Scientist: The target is a bacterial DUF2958 domain-containing protein: MKLLTAADRRALPALYAQESRGYDAVAYVKFFDPCGAATWYITEFDGDDILFGLCDLGFGEPELGYVNLSELQAVRGPLGLGVERDLYWTPRALRECAVSGVLR

The starting nanobody, numbered sequentially along its chain, is: DVQLVESGGGSVQAGGSLRLSCAASGRTEDISEMAWFRQAPGKEREFVVAIFPQVSMKSYADSVKGRFTISVDNAKDTVYLQMNSLKPEDTAVYYCAALPYGQGRSQNMQYWGLGTQVTVSS

Predicted starting complex, target first:
Amino acid sequence: MKLLTAADRRALPALYAQESRGYDAVAYVKFFDPCGAATWYITEFDGDDILFGLCDLGFGEPELGYVNLSELQAVRGPLGLGVERDLYWTPRALRECAVSGVLR
Amino acid sequence: DVQLVESGGGSVQAGGSLRLSCAASGRTEDISEMAWFRQAPGKEREFVVAIFPQVSMKSYADSVKGRFTISVDNAKDTVYLQMNSLKPEDTAVYYCAALPYGQGRSQNMQYWGLGTQVTVSS
Repeated sequence: MKLLTAADRRALPALYAQESRGYDAVAYVKFFDPCGAATWYITEFDGDDILFGLCDLGFGEPELGYVNLSELQAVRGPLGLGVERDLYWTPRALRECAVSGVLR
Repeated sequence: DVQLVESGGGSVQAGGSLRLSCAASGRTEDISEMAWFRQAPGKEREFVVAIFPQVSMKSYADSVKGRFTISVDNAKDTVYLQMNSLKPEDTAVYYCAALPYGQGRSQNMQYWGLGTQVTVSS
């Protein structure tokens, strides 16, 4: 699955553009592993391969961090499914993205 | 099935470092995430760090952030935990754990090692 659309690429600001906002930073795109617990809430993109956002591995300790778009696109689970883009996602602040309500 | 074997535990003075290893064997292709947990005497087991190996994405508990670093050697199916600036409160049995695909967000990891003791003296 193509993870970023042309619209996503236009909407995502450059790395560090939302640094001063902390958890008020906007997550424009959500990715998830349909075969596991991992979820990525993407706030920034360098225009090439480096994404920044809130990374939740399902242990109650989501972290801000970097991930490579090319690596996410290469992920495969045992059913051959890869990382998927949430097609119903609407941009919202990171504090609203916590799957378990960990962030506000 | 998956088997996990920890090594590298021991005794160290406060401020010191240790490196733990967790070797996975068996059906390692079924593993989505690997983690370290720890349990001090009289306390409940607590999360330390997790990794999603396919993208090397990591998540640390606040109490160890900046001091502990997880890494993976995919060729050896081995996860490492580098523990720096150790404190007496890091004293615990450290367990390697693995989450198979399809488990969701759960502290009930399916596969566990037997643990390795880490003791930090002041």

All structures and binding effects here are computed, not measured.

What happens with p.Met57Leu? The binder's Met57, in CDR2, rests against the target's Trp40, Cys55 and Leu57.

Colleague: The mutant is predicted to bind more weakly, and no reliable pose emerges. Branched leucine may fit this patch less well than the longer, flexible methionine.

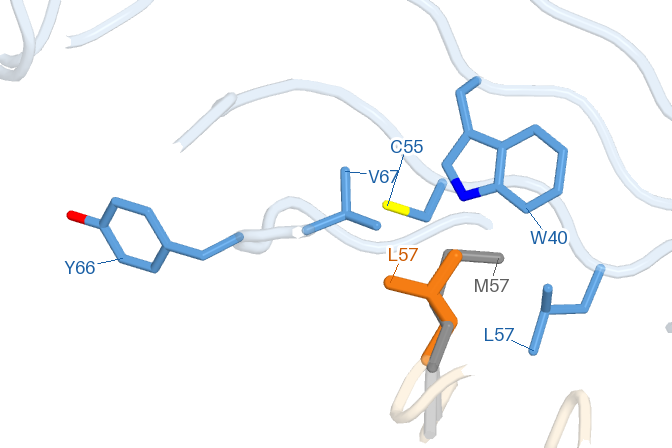
The p.Met57Leu edit near target Trp40, Cys55 and Leu57, with the old side chain gray, the new one orange and target residues blue. Each close-up shows one of several predicted models, with close polar atoms joined by dashes; only those that persist from model to model count as bonds in the text.

Scientist: And p.Met109Glu, in CDR3, where methionine touches the target's Phe59?

Colleague: Computed binding is essentially unchanged, so the edit is left out. Glutamate makes no lasting contact, but the binder's Leu99 now meets target Gly58 and Phe59, perhaps compensating.

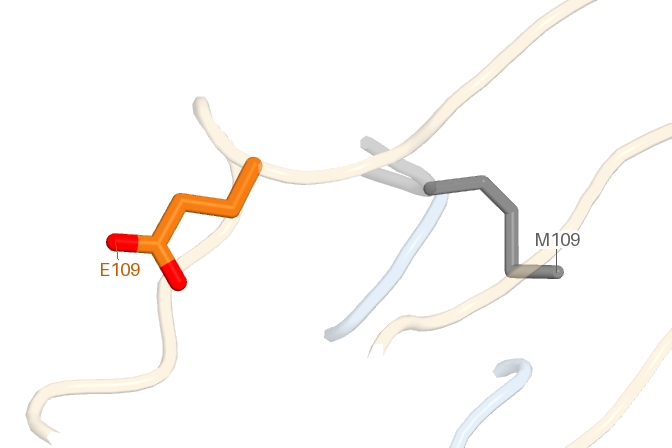
The p.Met109Glu edit, with the old binder overlaid on the new pose and no target residue close enough to draw.

Scientist: Gly102 in CDR3 forms a backbone hydrogen bond with target Cys35. What about p.Gly102Phe?

Colleague: That is expected to enhance affinity, making this the best design so far. The bond survives, the pose shifts, and the ring lies against the target's Cys35, Gly36 and Ala37. It probably covers loop surface that glycine leaves bare.

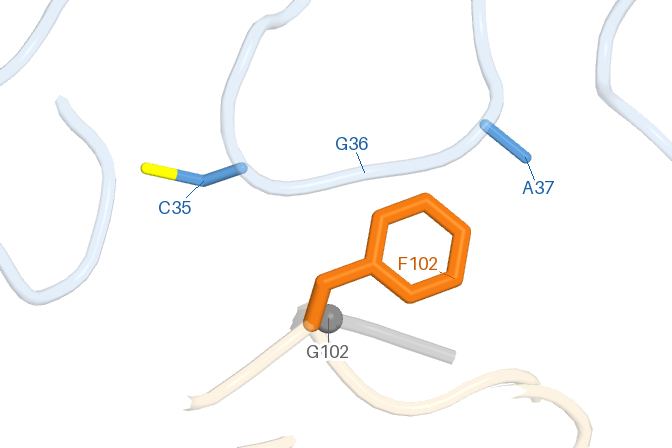
The p.Gly102Phe edit beside target Cys35, Gly36 and Ala37.

Scientist: With that ring on the Cys35 loop, how does p.Phe102Ile fare?

Colleague: Computed binding goes down, and phenylalanine stays. Isoleucine keeps the backbone bond but packs only against target Gly36. A flat ring seems to cover this loop better than a branched side chain.

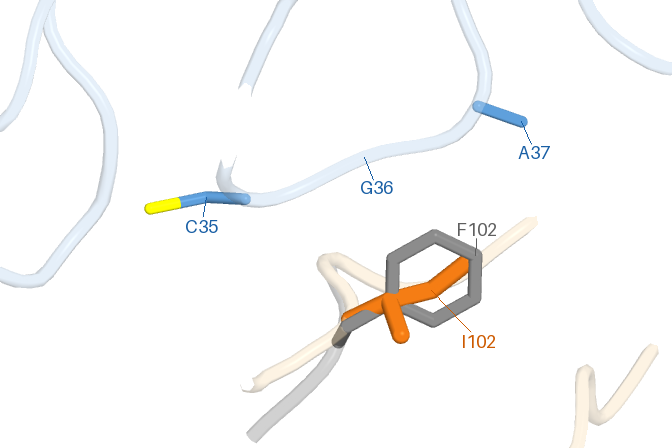
The p.Phe102Ile edit beside target Cys35, Gly36 and Ala37.

Scientist: Next come p.Phe52Ile and p.Ser59Glu in CDR2, with p.Leu99Lys in CDR3. Phe52 contacts the target's Ala38, Trp40, Leu57 and Val75. Ser59 hydrogen-bonds to target Glu61 and Glu63, and Leu99 touches target Gly58, Phe59, Val102 and Leu103.

Colleague: This mutant is predicted to bind far more weakly, with no trustworthy pose. Losing a ring, putting an acid beside acids, or charging a hydrophobic contact could each be responsible.

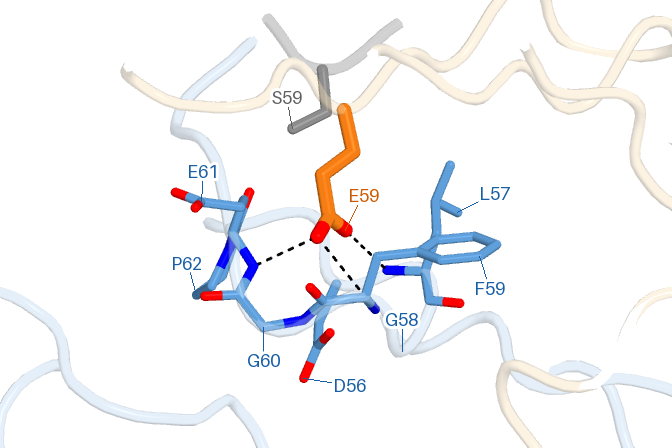
The p.Ser59Glu edit near target Gly60, Glu61 and Pro62.

Scientist: Glu33 in CDR1 hydrogen-bonds to the backbone of target Ala38 and leans on target Leu57 and Phe59. What does p.Glu33Arg do?

Colleague: It is expected to reduce affinity sharply, and the complex cannot be modelled with confidence. Glutamate can accept a hydrogen bond from a backbone NH, which arginine's side chain cannot. That may be the problem.

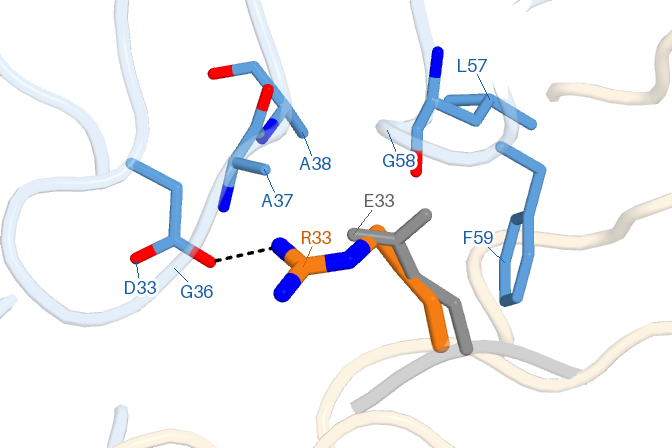
The p.Glu33Arg edit near target Asp33, Ala38, Leu57 and Phe59.

Scientist: How about p.Gly104Trp, at a CDR3 position with no steady contact?

Colleague: Computed binding barely moves, so glycine remains for now. Tryptophan reaches target Cys35 and Gly36, while the binder's Phe102 trades Gly36 for target Pro78. The rings may largely be sharing out the same surface.

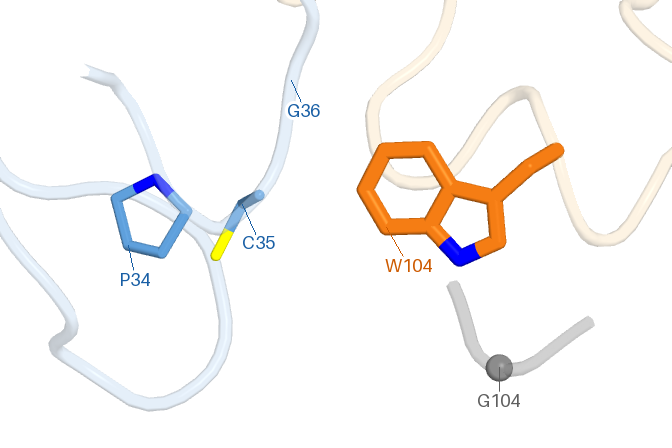
The p.Gly104Trp edit near target Pro34, Cys35 and Gly36, with the old binder overlaid on the new pose.

Scientist: Now p.Gly104Trp comes with p.Met57Phe and p.Gln107Gly. Met57 currently touches the target's Cys55, Tyr66 and Val67, while Gly104 and Gln107, both in CDR3, hold no steady contact.

Colleague: The mutant is predicted to bind more tightly, and all three edits carry forward. Phe57 spreads over target Cys55, Glu63, Leu64, Gly65 and Val67. Trp104 again meets the Cys35 loop, and Gly107 stays clear. Since tryptophan alone changes little, a ring lying along the target's strands is a plausible explanation, though its effect is not isolated.

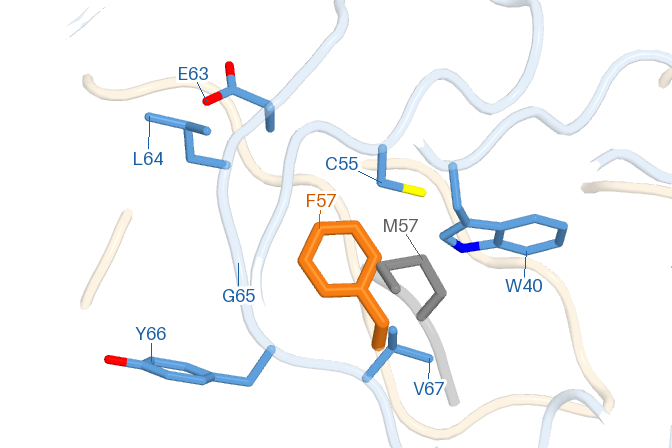
The p.Met57Phe edit near target Cys55 and the strand from Glu63 to Val67.

Scientist: The binder's Phe102 now sits against target Cys35 and Pro78. What follows from p.Phe102Leu?

Colleague: Leucine is expected to reduce affinity, so it is not kept. It retains the backbone bond and packing with Cys35 but touches target Leu79 instead of Pro78. As with isoleucine, hydrophobicity alone seems a poor substitute for the ring.

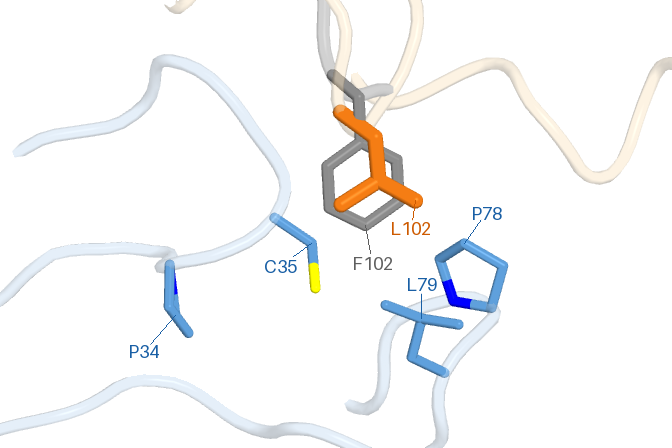
The p.Phe102Leu edit near target Cys35, Pro78 and Leu79.

Scientist: Consider p.Gln54Ser with p.Tyr101Trp. Gln54 in CDR2 touches target Val75 and hydrogen-bonds to Arg76's backbone. Tyr101 in CDR3 lies against target Cys35, Gly77 and Pro78.

Colleague: Computed binding goes down steeply, leaving no dependable pose. Serine may be too short for that bond, or tryptophan too bulky between the loops. The pair cannot tell us which.

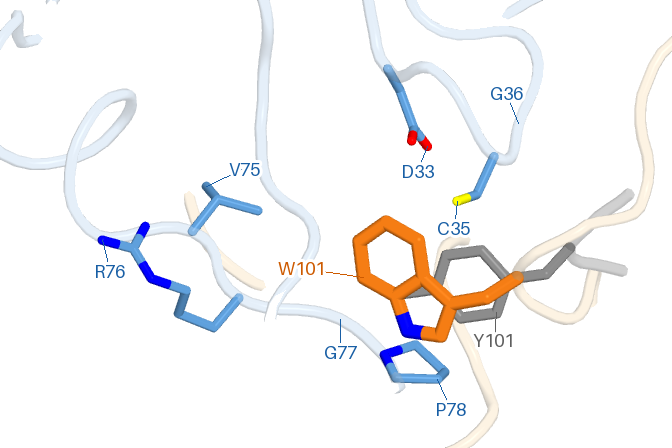
The p.Tyr101Trp edit near target Cys35, Gly77 and Pro78.

Scientist: What of p.Phe52Asp, p.Phe57Leu and p.Gln103Ser together? Phe52 covers the hydrophobic patch around target Trp40, Phe57 lies along the Glu63 strand, and Gln103 in CDR3 grazes target Ala37.

Colleague: Much weaker binding is predicted. Asp52 keeps only target Leu57, the binder's new leucine moves to target Trp40, Cys55 and Leu57, and Ser103 has no steady partner. The binder's Ser56 also loses its hydrogen bonding to target Glu71. Removing both rings probably costs packing, but blame cannot be apportioned.

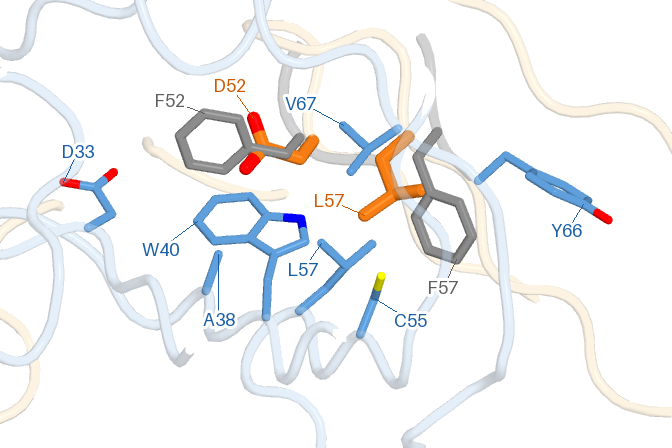
The p.Phe57Leu and p.Phe52Asp edits near target Ala38, Trp40, Cys55 and Leu57.

Scientist: And p.Glu33Lys? The glutamate still bonds to target Ala38 and touches Leu57 and Phe59.

Colleague: A large drop in affinity is expected, with no convincing pose. Like arginine, lysine reverses the charge and presumably gives up that hydrogen bond.

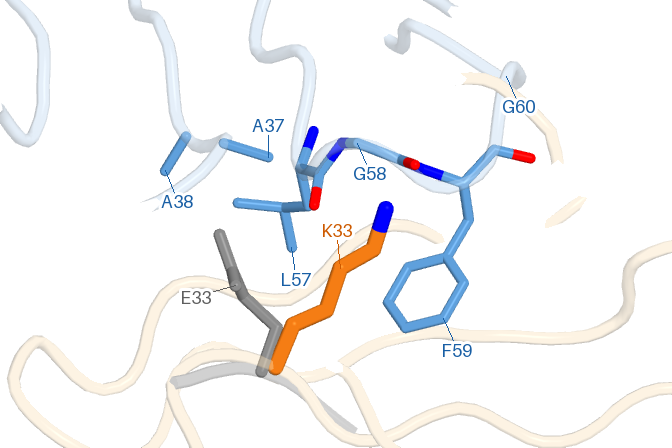
The p.Glu33Lys edit near target Ala37, Ala38 and Leu57, overlaid on the earlier pose.

Scientist: Ala50 in CDR2 contacts the target's Leu57 and Phe59. How does p.Ala50Val turn out?

Colleague: Computed binding goes up, giving the best design so far. Valine keeps the same partners and may fill the space more snugly. Nearby contacts rearrange, with target Phe59 gaining the binder's Ala97 and losing its Glu33 and Phe47.

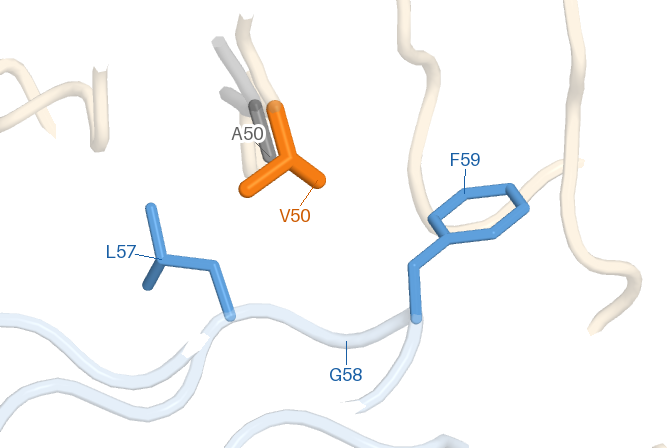
The p.Ala50Val edit beside target Leu57, Gly58 and Phe59.

Scientist: Then there is p.Ser32His with p.Val55Ile. Ser32 in CDR1 has no steady contact, and Val55 in CDR2 brushes target Trp40, Val67, Glu71, Leu72 and Val75.

Colleague: The pair is predicted to bind far more weakly, and its placement is uncertain. Both side chains grow, so either might cause crowding.

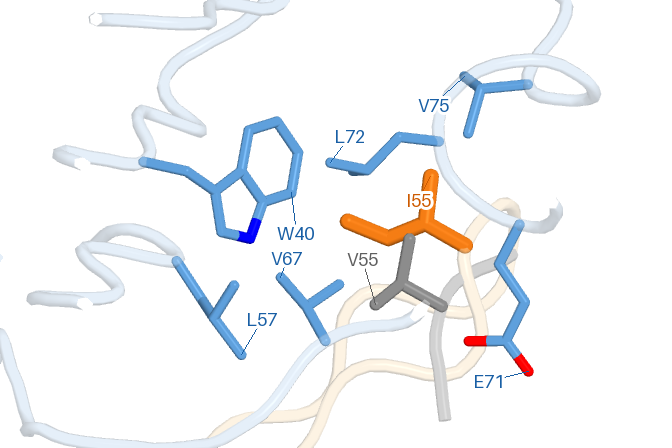
The p.Val55Ile edit near target Trp40, Val67 and Leu72, overlaid on the earlier pose.

Scientist: What about p.Ser32His alone, replacing that unengaged serine?

Colleague: It too is expected to reduce affinity greatly, without a reliable pose. Histidine is thus sufficient, leaving isoleucine's effect unknown. The contacts do not explain this, though histidine might disturb the loop carrying the binder's Glu33.

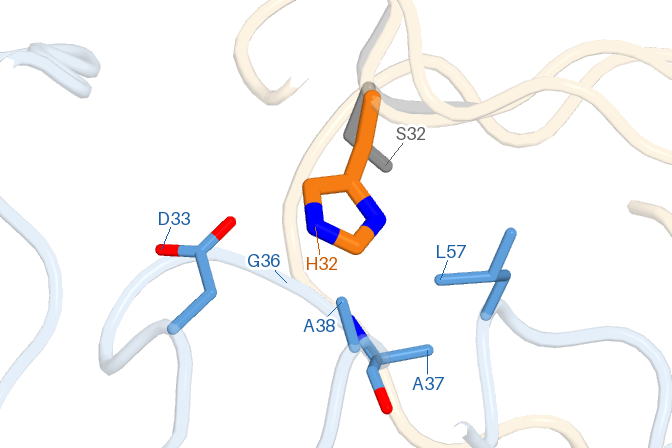
The p.Ser32His edit near target Asp33, Gly36 and Ala37, overlaid on the earlier pose.

Scientist: Take p.Glu33Lys, p.Ile51Ala and p.Phe57Tyr. Glu33 now bonds to the backbone of target Ala37 and Ala38, close to target Asp33. Ile51 in CDR2 skims target Leu57, and Phe57 contacts target Cys55, Glu63 and Gly65.

Colleague: Computed binding goes far down, and no pose is credible. Lysine has a similar effect alone, despite the acid nearby, so we learn little about the other edits.

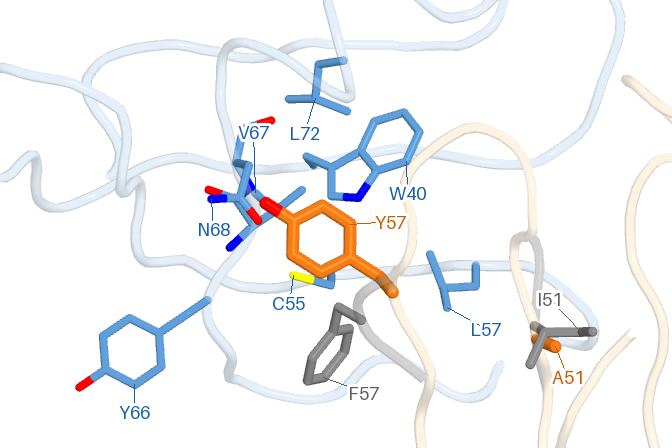
The p.Phe57Tyr and p.Ile51Ala edits near target Cys55, Leu57 and Tyr66, overlaid on the earlier pose.

Scientist: How do p.Ser59Gly and p.Arg105Phe do? Ser59 hydrogen-bonds to target Glu63 and Glu61's backbone, while Arg105 in CDR3 has no steady partner.

Colleague: Together they are expected to enhance affinity, and both join the best design so far. Gly59 only grazes target Leu57 and Glu63, and Phe105 makes no stable contact. Serine's bonds disappear, but the binder's Phe47, Phe52 and Phe57 gain target Glu63, Leu57 and Tyr66, respectively. Glycine may let the surfaces settle closer, although either edit could be responsible.

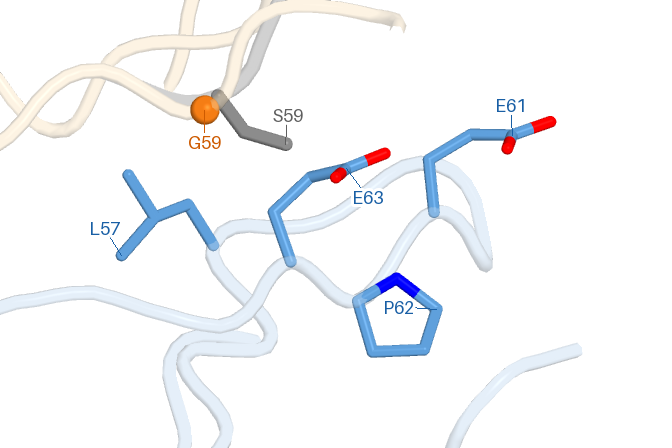
The p.Ser59Gly edit near target Leu57, Glu61 and Glu63.

Scientist: The binder's Tyr101 rests against target Cys35 and Pro78. What happens with p.Tyr101Thr?

Colleague: The mutant is predicted to bind much more weakly, with no well-defined pose, so tyrosine stays. Threonine is probably too small to bridge those loops.

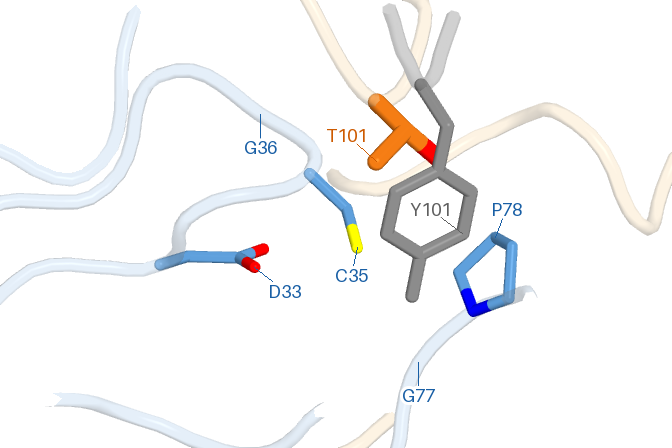
The p.Tyr101Thr edit near target Cys35, Gly77 and Pro78, overlaid on the earlier pose.

Scientist: Which design comes out best overall?

Colleague: The one carrying p.Ala50Val, p.Met57Phe, p.Ser59Gly, p.Gly102Phe, p.Gly104Trp, p.Arg105Phe and p.Gln107Gly. It is predicted to bind far more tightly than the start, with a confidently modelled interface. Its sequence is: DVQLVESGGGSVQAGGSLRLSCAASGRTEDISEMAWFRQAPGKEREFVVVIFPQVSFKGYADSVKGRFTISVDNAKDTVYLQMNSLKPEDTAVYYCAALPYFQWFSGNMQYWGLGTQVTVSS

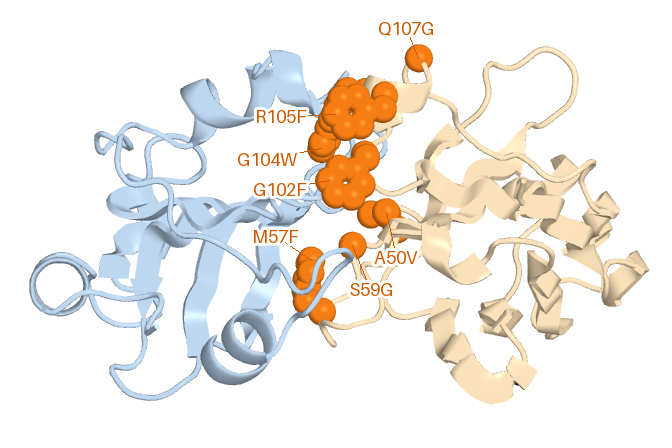
The final complex, with the target pale blue, the binder pale orange and changed side chains as orange spheres.

Scientist: So what does this target want from a binder?

Colleague: The predictions favor aromatic rings at binder positions 101 and 102, tyrosine and phenylalanine, against the target's Cys35 and Pro78. They favor valine at 50 against target Leu57, and glutamate at 33 bonding to the backbone of target Ala37 and Ala38.

Evidence from combined edits also supports the binder's Phe52 near target Trp40, Phe57 along the Glu63 strand, Leu99 on target Phe59, Gln54 reaching target Arg76, and glycine at 59.

On the binder, the predictions argue against a positive charge at 33, histidine at 32, leucine at 57, threonine at 101, and isoleucine or leucine replacing Phe102. Extra contact alone, as with Trp104, need not raise computed affinity.